User: The target is an ImmA/IrrE family metallo-endopeptidase from Corynebacterium.

Target sequence: MLVWQAARKCATEVRENYGLSTPVDLQQLCEQLGISVWIGDLKGASGLILKEPGKDPDIYLERTDSHTRQRFTLAHELGHYFERLESSDDEYSFRDEGTFREERSNKYGLMEFYADEFAGELLMPEEEFLECYDNHGITGAASHFRVSPSAVKKRKERLEKSRIAQGEK

Starting binder: MTVDEALEILREQIGDNAPELFYFAIYLLGEDEEIAEVIEKLAEKYARSGRNDPEEAFEDLAEAIKELRS

The predicted pose of the binder on its target:
Amino acid sequence: MLVWQAARKCATEVRENYGLSTPVDLQQLCEQLGISVWIGDLKGASGLILKEPGKDPDIYLERTDSHTRQRFTLAHELGHYFERLESSDDEYSFRDEGTFREERSNKYGLMEFYADEFAGELLMPEEEFLECYDNHGITGAASHFRVSPSAVKKRKERLEKSRIAQGEK
Amino acid sequence: MTVDEALEILREQIGDNAPELFYFAIYLLGEDEEIAEVIEKLAEKYARSGRNDPEEAFEDLAEAIKELRS
């Protein structure tokens, strides 16, 4: 299974398992997961997630980012969290190996790609997104999903590109 | 999809900026761990240097992949 397919499948399962609907209540999800969310000065990063052995995870968001940017960043960091859970054969390895440290300003690699794909599907599930976009355009979709207009544009482009990768026209 | 086919698609749909070119490359080629590492290293280099030209990014990516395969 391709990394982006795995991320989207994981996001779909999270929506189902935690009874999430659009617009997704990320604060409620974090409460259910035992994840604390903090707002602060991240000195150039938009977000990061820290997991220390024996402790619940913490997610940090940049205080000067817009609400919609903070919202997408939070979904992105949750993507790192769920990726770590799904890639582990053993729950102790998630809690043991010190800092699960992902800074958005330093994001690169497959883990960052996974987290972006997860966030996109979690907040804007493909079928619901395309229907909303077709009926209500960029502004309507931004309002419906509580994301920025640029996030809507990017989601549309990414869904088109993933279809090309699957051999669709 | 072959690597040569993926590179042709990237050239034809080069996009607006380097980050999005690398993202599209991950969709097409990210299953190959060696190629994914090349894409990741180039994306990091562009981010740290502030380079954003998608045509330059494509040329660097295509060269790096061909060098990897030779």

Expert: Every structure and binding outcome here comes from prediction, and none is measured.

User: What does E31->D do to the starting binder?

Expert: It is predicted to diminish binding. E31 sits in a binder loop and rests against the target's L2, while the mutant has no reliable placement. Aspartate keeps the charge but is one carbon shorter, so reach may matter here.

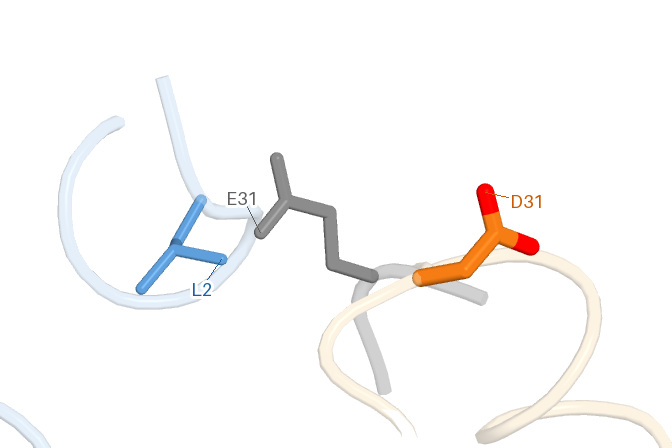
E31->D overlaid on the earlier pose near L2, with the old side chain gray, the new one orange and target residues blue. Each close-up shows one of several predicted models, with close polar atoms joined by dashes; the description keeps to bonds found in a majority of the models.

User: What about Q13->R, Y27->W and E44->L together?

Expert: This mutant underperforms in silico, and its position on the target is uncertain. Y27, on the binder's helix 2, lies among the target's W4, F113, E117, R158, K161 and S162 and hydrogen-bonds to E117. Tryptophan is bulkier and lacks the hydroxyl, making it the likeliest culprit, though it is not isolated. Loop residue Q13 only grazes the target's I164, and E44 on helix 3 has no lasting contact.

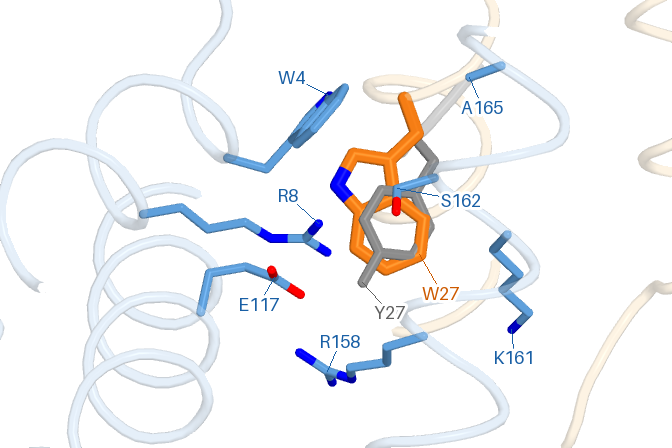
Y27->W among target residues including W4, E117 and R158.

User: How do E20->M, I26->M and E31->R fare?

Expert: Predicted affinity is lower, with no dependable docking. On helix 2, E20 forms a salt bridge with the target's R158, which methionine cannot make, and I26 leans on the target's L110 and F113. E31->R also reverses the charge beside the target's L2. Any of these could be responsible.

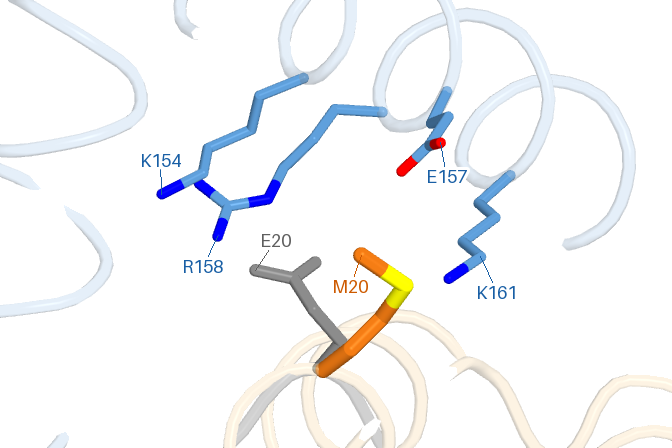
E20->M overlaid on the earlier pose near the target's K154, E157, R158 and K161.

User: And A43->W?

Expert: It is predicted to boost binding and becomes the baseline. A43, on helix 3, makes no consistent contact, whereas tryptophan reaches the target's G109 and F113, and the binder settles into a shifted pose. The large ring probably covers surface that a methyl group leaves exposed.

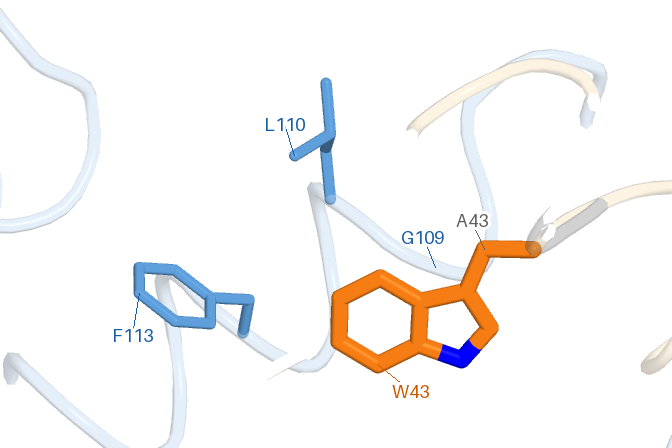
A43->W near the target's G109, L110 and F113, with the old binder overlaid on the new pose.

User: What happens with Y27->H?

Expert: Predicted affinity is much lower, and no clear binding mode emerges. In the baseline, Y27 keeps its broad packing and hydrogen-bonds to both R8 and E117 of the target. Histidine is shorter and more polar, so it likely neither fills the pocket nor reaches those partners.

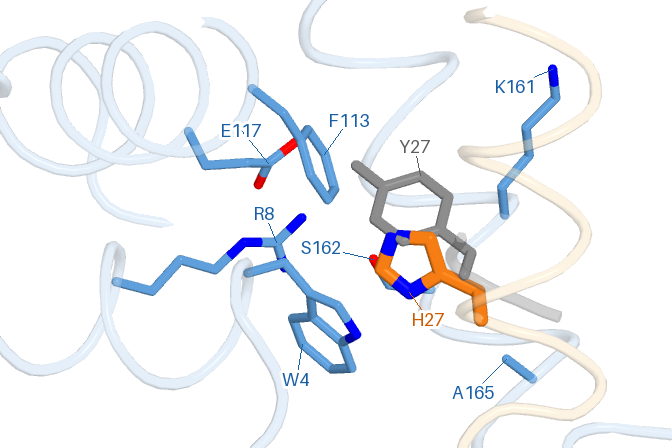
Y27->H among target residues including W4, R8, F113 and E117.

User: Suppose helix 3 takes E40->I, W43->F and E44->L.

Expert: That is predicted to destabilize the complex severely, leaving the pose unresolved. In the baseline, E40 touches the target's K107 and L110, while E44 lies against N106 and K107 and hydrogen-bonds to the backbone of K107 and Y108. Leucine cannot accept such bonds, and phenylalanine offers the target's G109 and F113 a smaller ring. The effects cannot be separated.

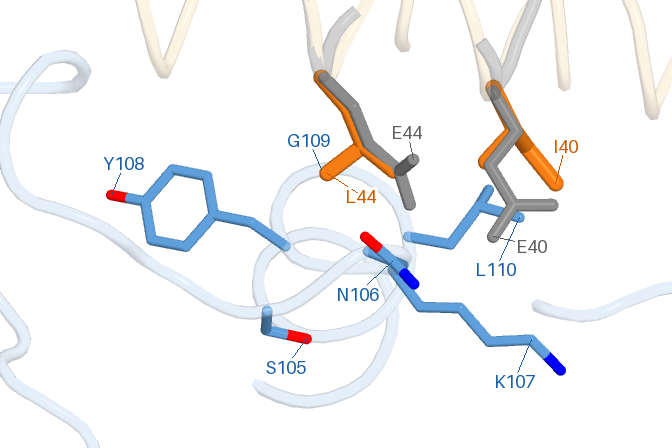
E44->L and E40->I overlaid on the earlier pose beside target residues S105 to L110.

User: What does F24->E do?

Expert: It is computed to be highly unfavorable. F24, on helix 2, lies against the target's K161, and the mutant cannot be placed with confidence. Glutamate might seem a natural partner for lysine, but the useful contact is probably nonpolar packing along the lysine's carbon chain.

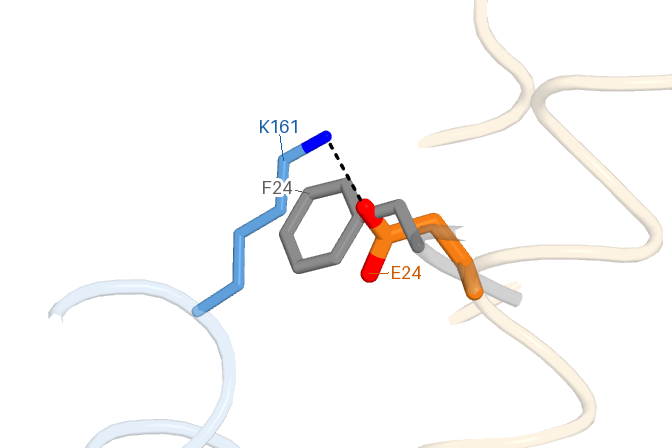
F24->E beside the target's K161.

User: How about I9->T?

Expert: Predicted affinity is essentially unchanged, so the baseline keeps I9. Both isoleucine and threonine merely brush the target's I164, suggesting that this helix 1 position contributes little.

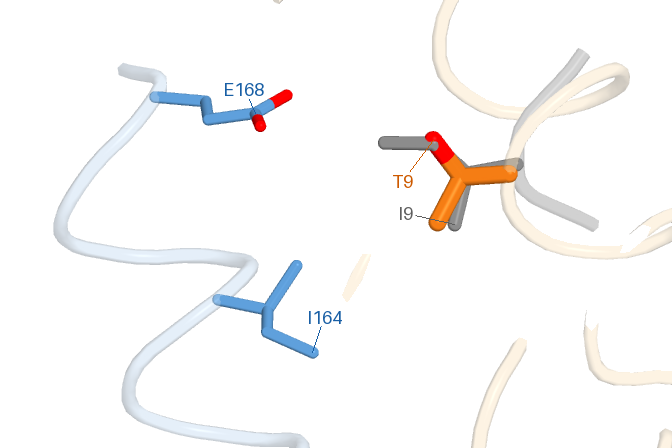
I9->T near the target's I164 and E168.

User: And E40->Y?

Expert: This mutant outperforms the baseline in silico and replaces it. Glutamate touches the target's K107 and L110, whereas tyrosine lies on G109 and L110. Glycine has no side chain, so a flat ring may fit closely over that stretch of backbone.

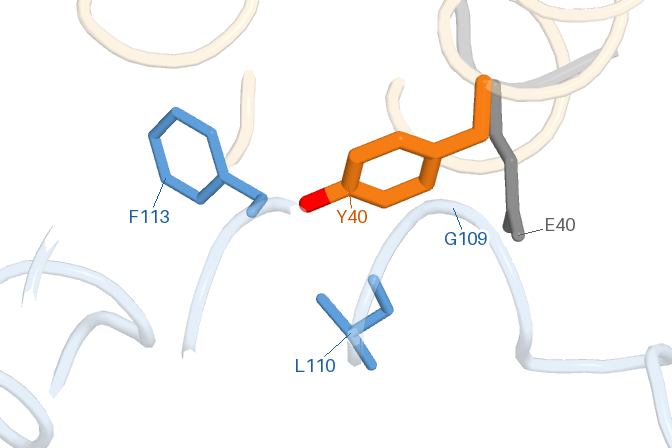
E40->Y near the target's G109, L110 and F113, with the old binder overlaid on the new pose.

User: What comes of Y23->Q with R48->N?

Expert: The pair is predicted to diminish binding. Y23, on helix 2, contacts the target's F113, D116, E117 and R158, with hydrogen bonds to the last two. Glutamine retains only F113, the pose moves, and the binder's Y27 loses its bond to the target's R8. Position 48, on helix 3, has no persistent contact either way, so lost packing at 23 is the more plausible cause.

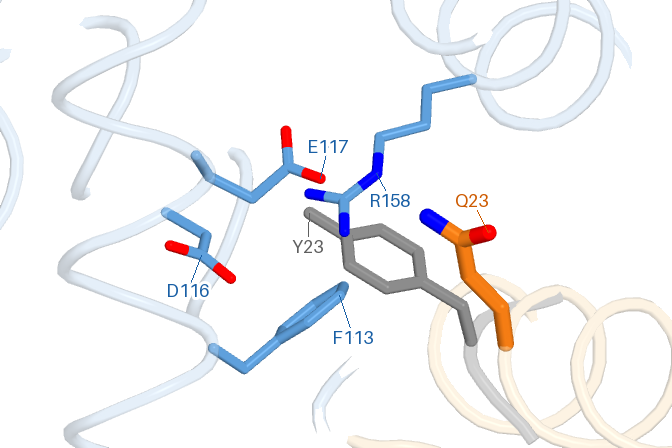
Y23->Q beside the target's F113, D116, E117 and R158.

User: What about E20->S, E31->D and E44->S?

Expert: Together they underperform badly in silico, with no trustworthy pose. In the baseline, E20 sits near the target's like-charged E157, E31 rests on L2, and E44 hardly reaches Y108. E31->D is already unfavorable alone in the starting binder's predictions and may contribute, but these contacts do not explain so large a drop.

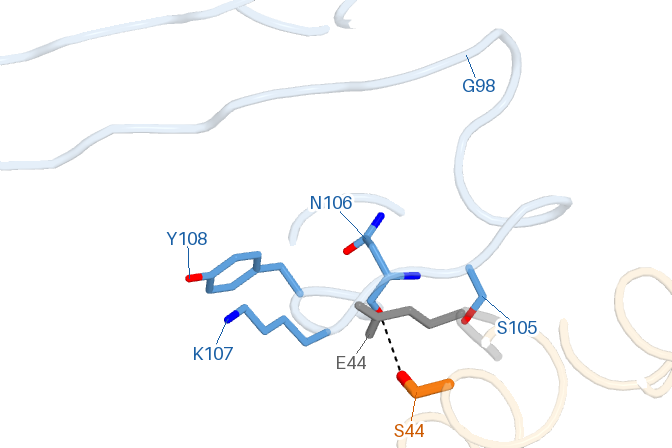
E44->S near target residues including N106, K107 and Y108.

User: How do Q13->N, Y27->R and L28->I compare?

Expert: Predicted affinity falls far below the baseline's, and the binder's placement is doubtful. Arginine would replace Y27's ring with a positive charge near the target's R8, R158 and K161, a plausible source of repulsion. However, L28->I also reshapes the helix 2 side chain touching the target's A165, and Q13->N shortens one skimming I164, so the cause is not isolated.

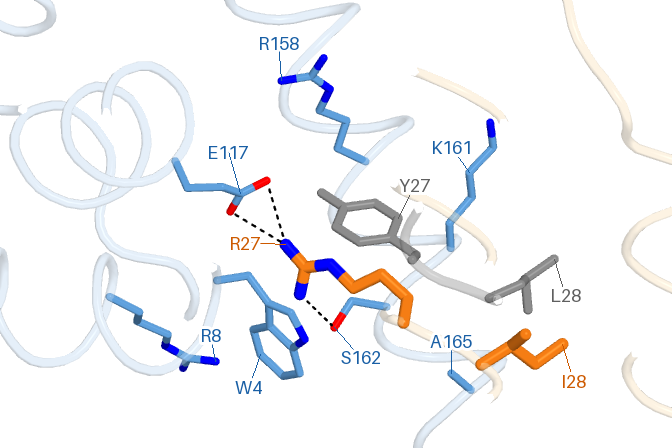
Y27->R and L28->I near target residues including W4, R8, R158 and A165.

User: And Y23->I, I26->F and Y40->E?

Expert: These are predicted to stabilize the complex, and all three enter the baseline. The pose shifts. I23 gives up tyrosine's hydrogen bonds and nestles against the target's Y108 and R158. F26 spans the target's G109, L110 and F113, where isoleucine reaches only F113. The restored E40 touches G109 and hydrogen-bonds to L110's backbone.

Elsewhere, the binder's M1 meets the target's A165, E20 moves clear of E157, and Y27 trades its bond to R8 for a backbone bond to W4. F26 may take over surface that Y40 covers, but no single mutation can be credited.

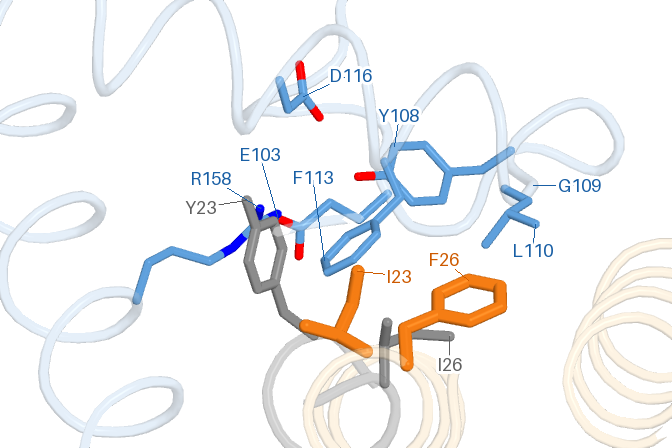
Y23->I and I26->F among target residues including Y108, L110, F113 and R158.

User: What do I9->K and F24->L do?

Expert: Predicted affinity is higher, and both carry forward. L24 keeps phenylalanine's contacts with the target's K161 and I164, so an aromatic ring appears unnecessary. K9 only skims the target's I164 and G167, where I9 presses on I164. The binder's Q13 now settles on I164 and I23 reaches K161, although M1 leaves A165 and E20 nears E157 again. A closer fit along this target helix could explain the gain.

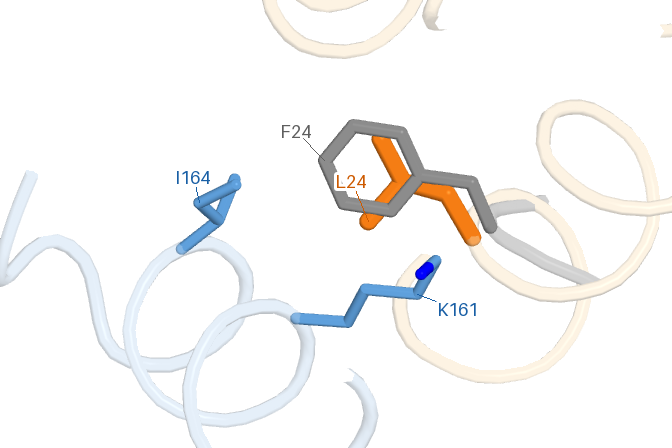
F24->L beside the target's K161 and I164.

User: How does A36->K fare?

Expert: It is predicted to diminish binding sharply. Both side chains touch the target's L110 from helix 3, but in the mutant the binder's W43 loses its packing on the target's E102 and K107 and its hydrogen bond to S105's backbone. I23 gains contact with the target's E103, and E40 gains a bond to L110's backbone, evidently without compensating. The long lysine may nudge helix 3 out of place.

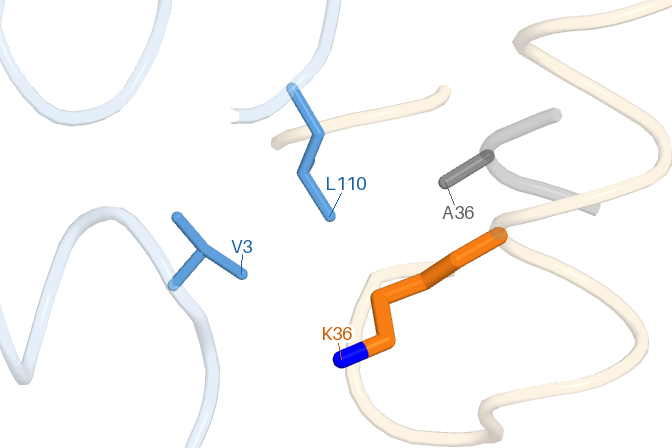
A36->K near the target's V3 and L110.

User: What about L28->P?

Expert: The computed effect is strongly unfavorable, and no convincing pose remains. L28 rests on the target's A165. Proline is smaller and lacks the amide hydrogen a helix relies on, so it probably distorts helix 2 right beside Y27.

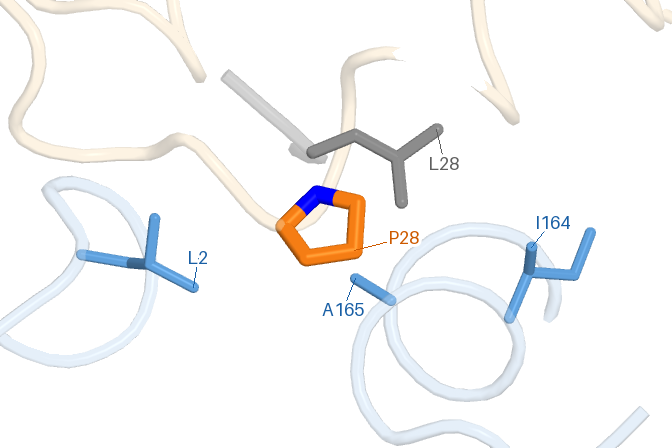
L28->P overlaid on the earlier pose near the target's L2, I164 and A165.

User: And E44->S alone?

Expert: It performs about the same in silico, and the baseline keeps E44. Glutamate lies against the target's K107, while serine hydrogen-bonds to the backbone of N106. One modest polar-edge contact seems to substitute for another.

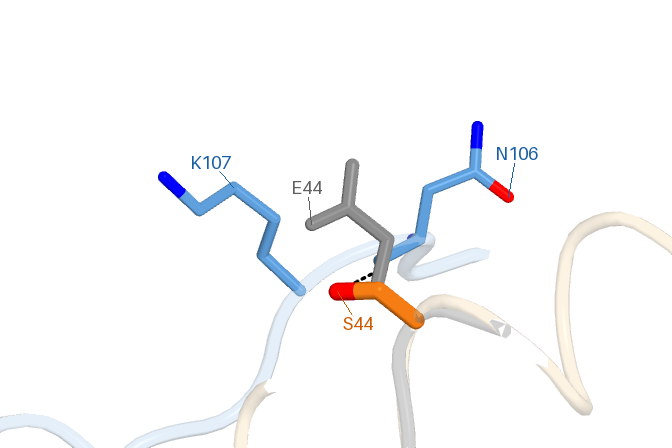
E44->S beside the target's N106 and K107.

User: What does Y27->D do?

Expert: It is predicted to destabilize the complex greatly, with no well-defined pose. Aspartate is too short to reproduce tyrosine's packing between the target's W4, F113, R158, K161 and S162. It also puts a negative charge in place of the group that hydrogen-bonds to the target's E117, which likely adds to the loss.

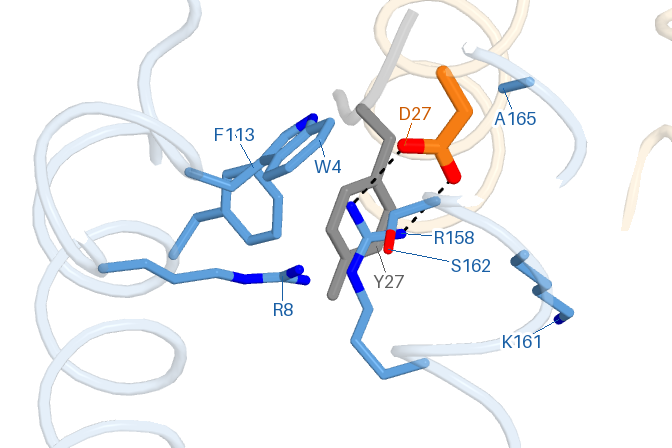
Y27->D among target residues including W4, F113, R158 and K161.

User: Which design is best overall?

Expert: It is the baseline carrying I9->K, Y23->I, F24->L, I26->F and A43->W, with position 40 back at glutamate. It far outperforms the starting binder in silico, and its interface is predicted with confidence.

Final binder: MTVDEALEKLREQIGDNAPELFILAFYLLGEDEEIAEVIEKLWEKYARSGRNDPEEAFEDLAEAIKELRS

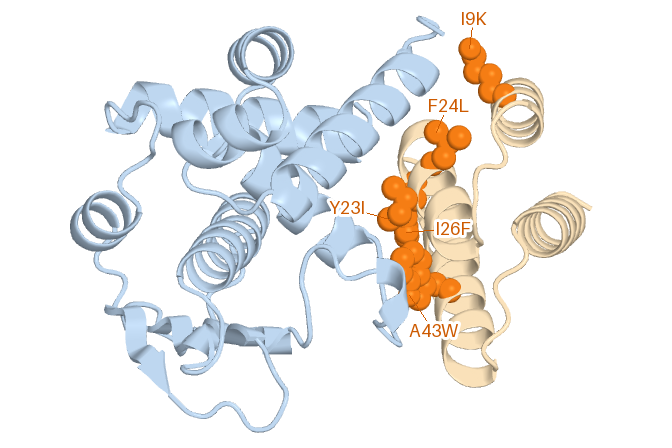
The whole final complex, with the target pale blue, the binder pale orange and side chains that differ from the start as orange spheres.

User: What does this target want from a binder?

Expert: The predictions favor a tyrosine anchor at binder position 27, set among the target's W4, F113, R158, K161 and S162 and hydrogen-bonded to E117. Every mutant replacing it underperforms in silico. Around it on helix 2, they favor nonpolar side chains: I23 against the target's Y108, R158 and K161, L24 against K161 and I164, F26 over Y108, G109, L110 and F113, and L28 on A165. The support for I23, L24 and F26 specifically comes from combined mutations.

On helix 3, they favor a large tryptophan at 43, which in the final model lies against the target's E102, K107 and Y108 and bonds to S105's backbone, and a small residue at 36 facing L110. At the edges, E31 is preferred to aspartate beside the target's L2, and E20 forms modelled salt bridges with K154 and K161 despite the nearby E157. Positions 9 and 44 look more forgiving, and the best choice at 40 seems to depend on its neighbors.

The predictions argue against shorter or charged replacements at 27, glutamate at 24, proline at 28 and lysine at 36. Even where the target presents lysine and arginine, they favor nonpolar packing along those side chains at the center of the interface, with the binder's charges kept to the rim.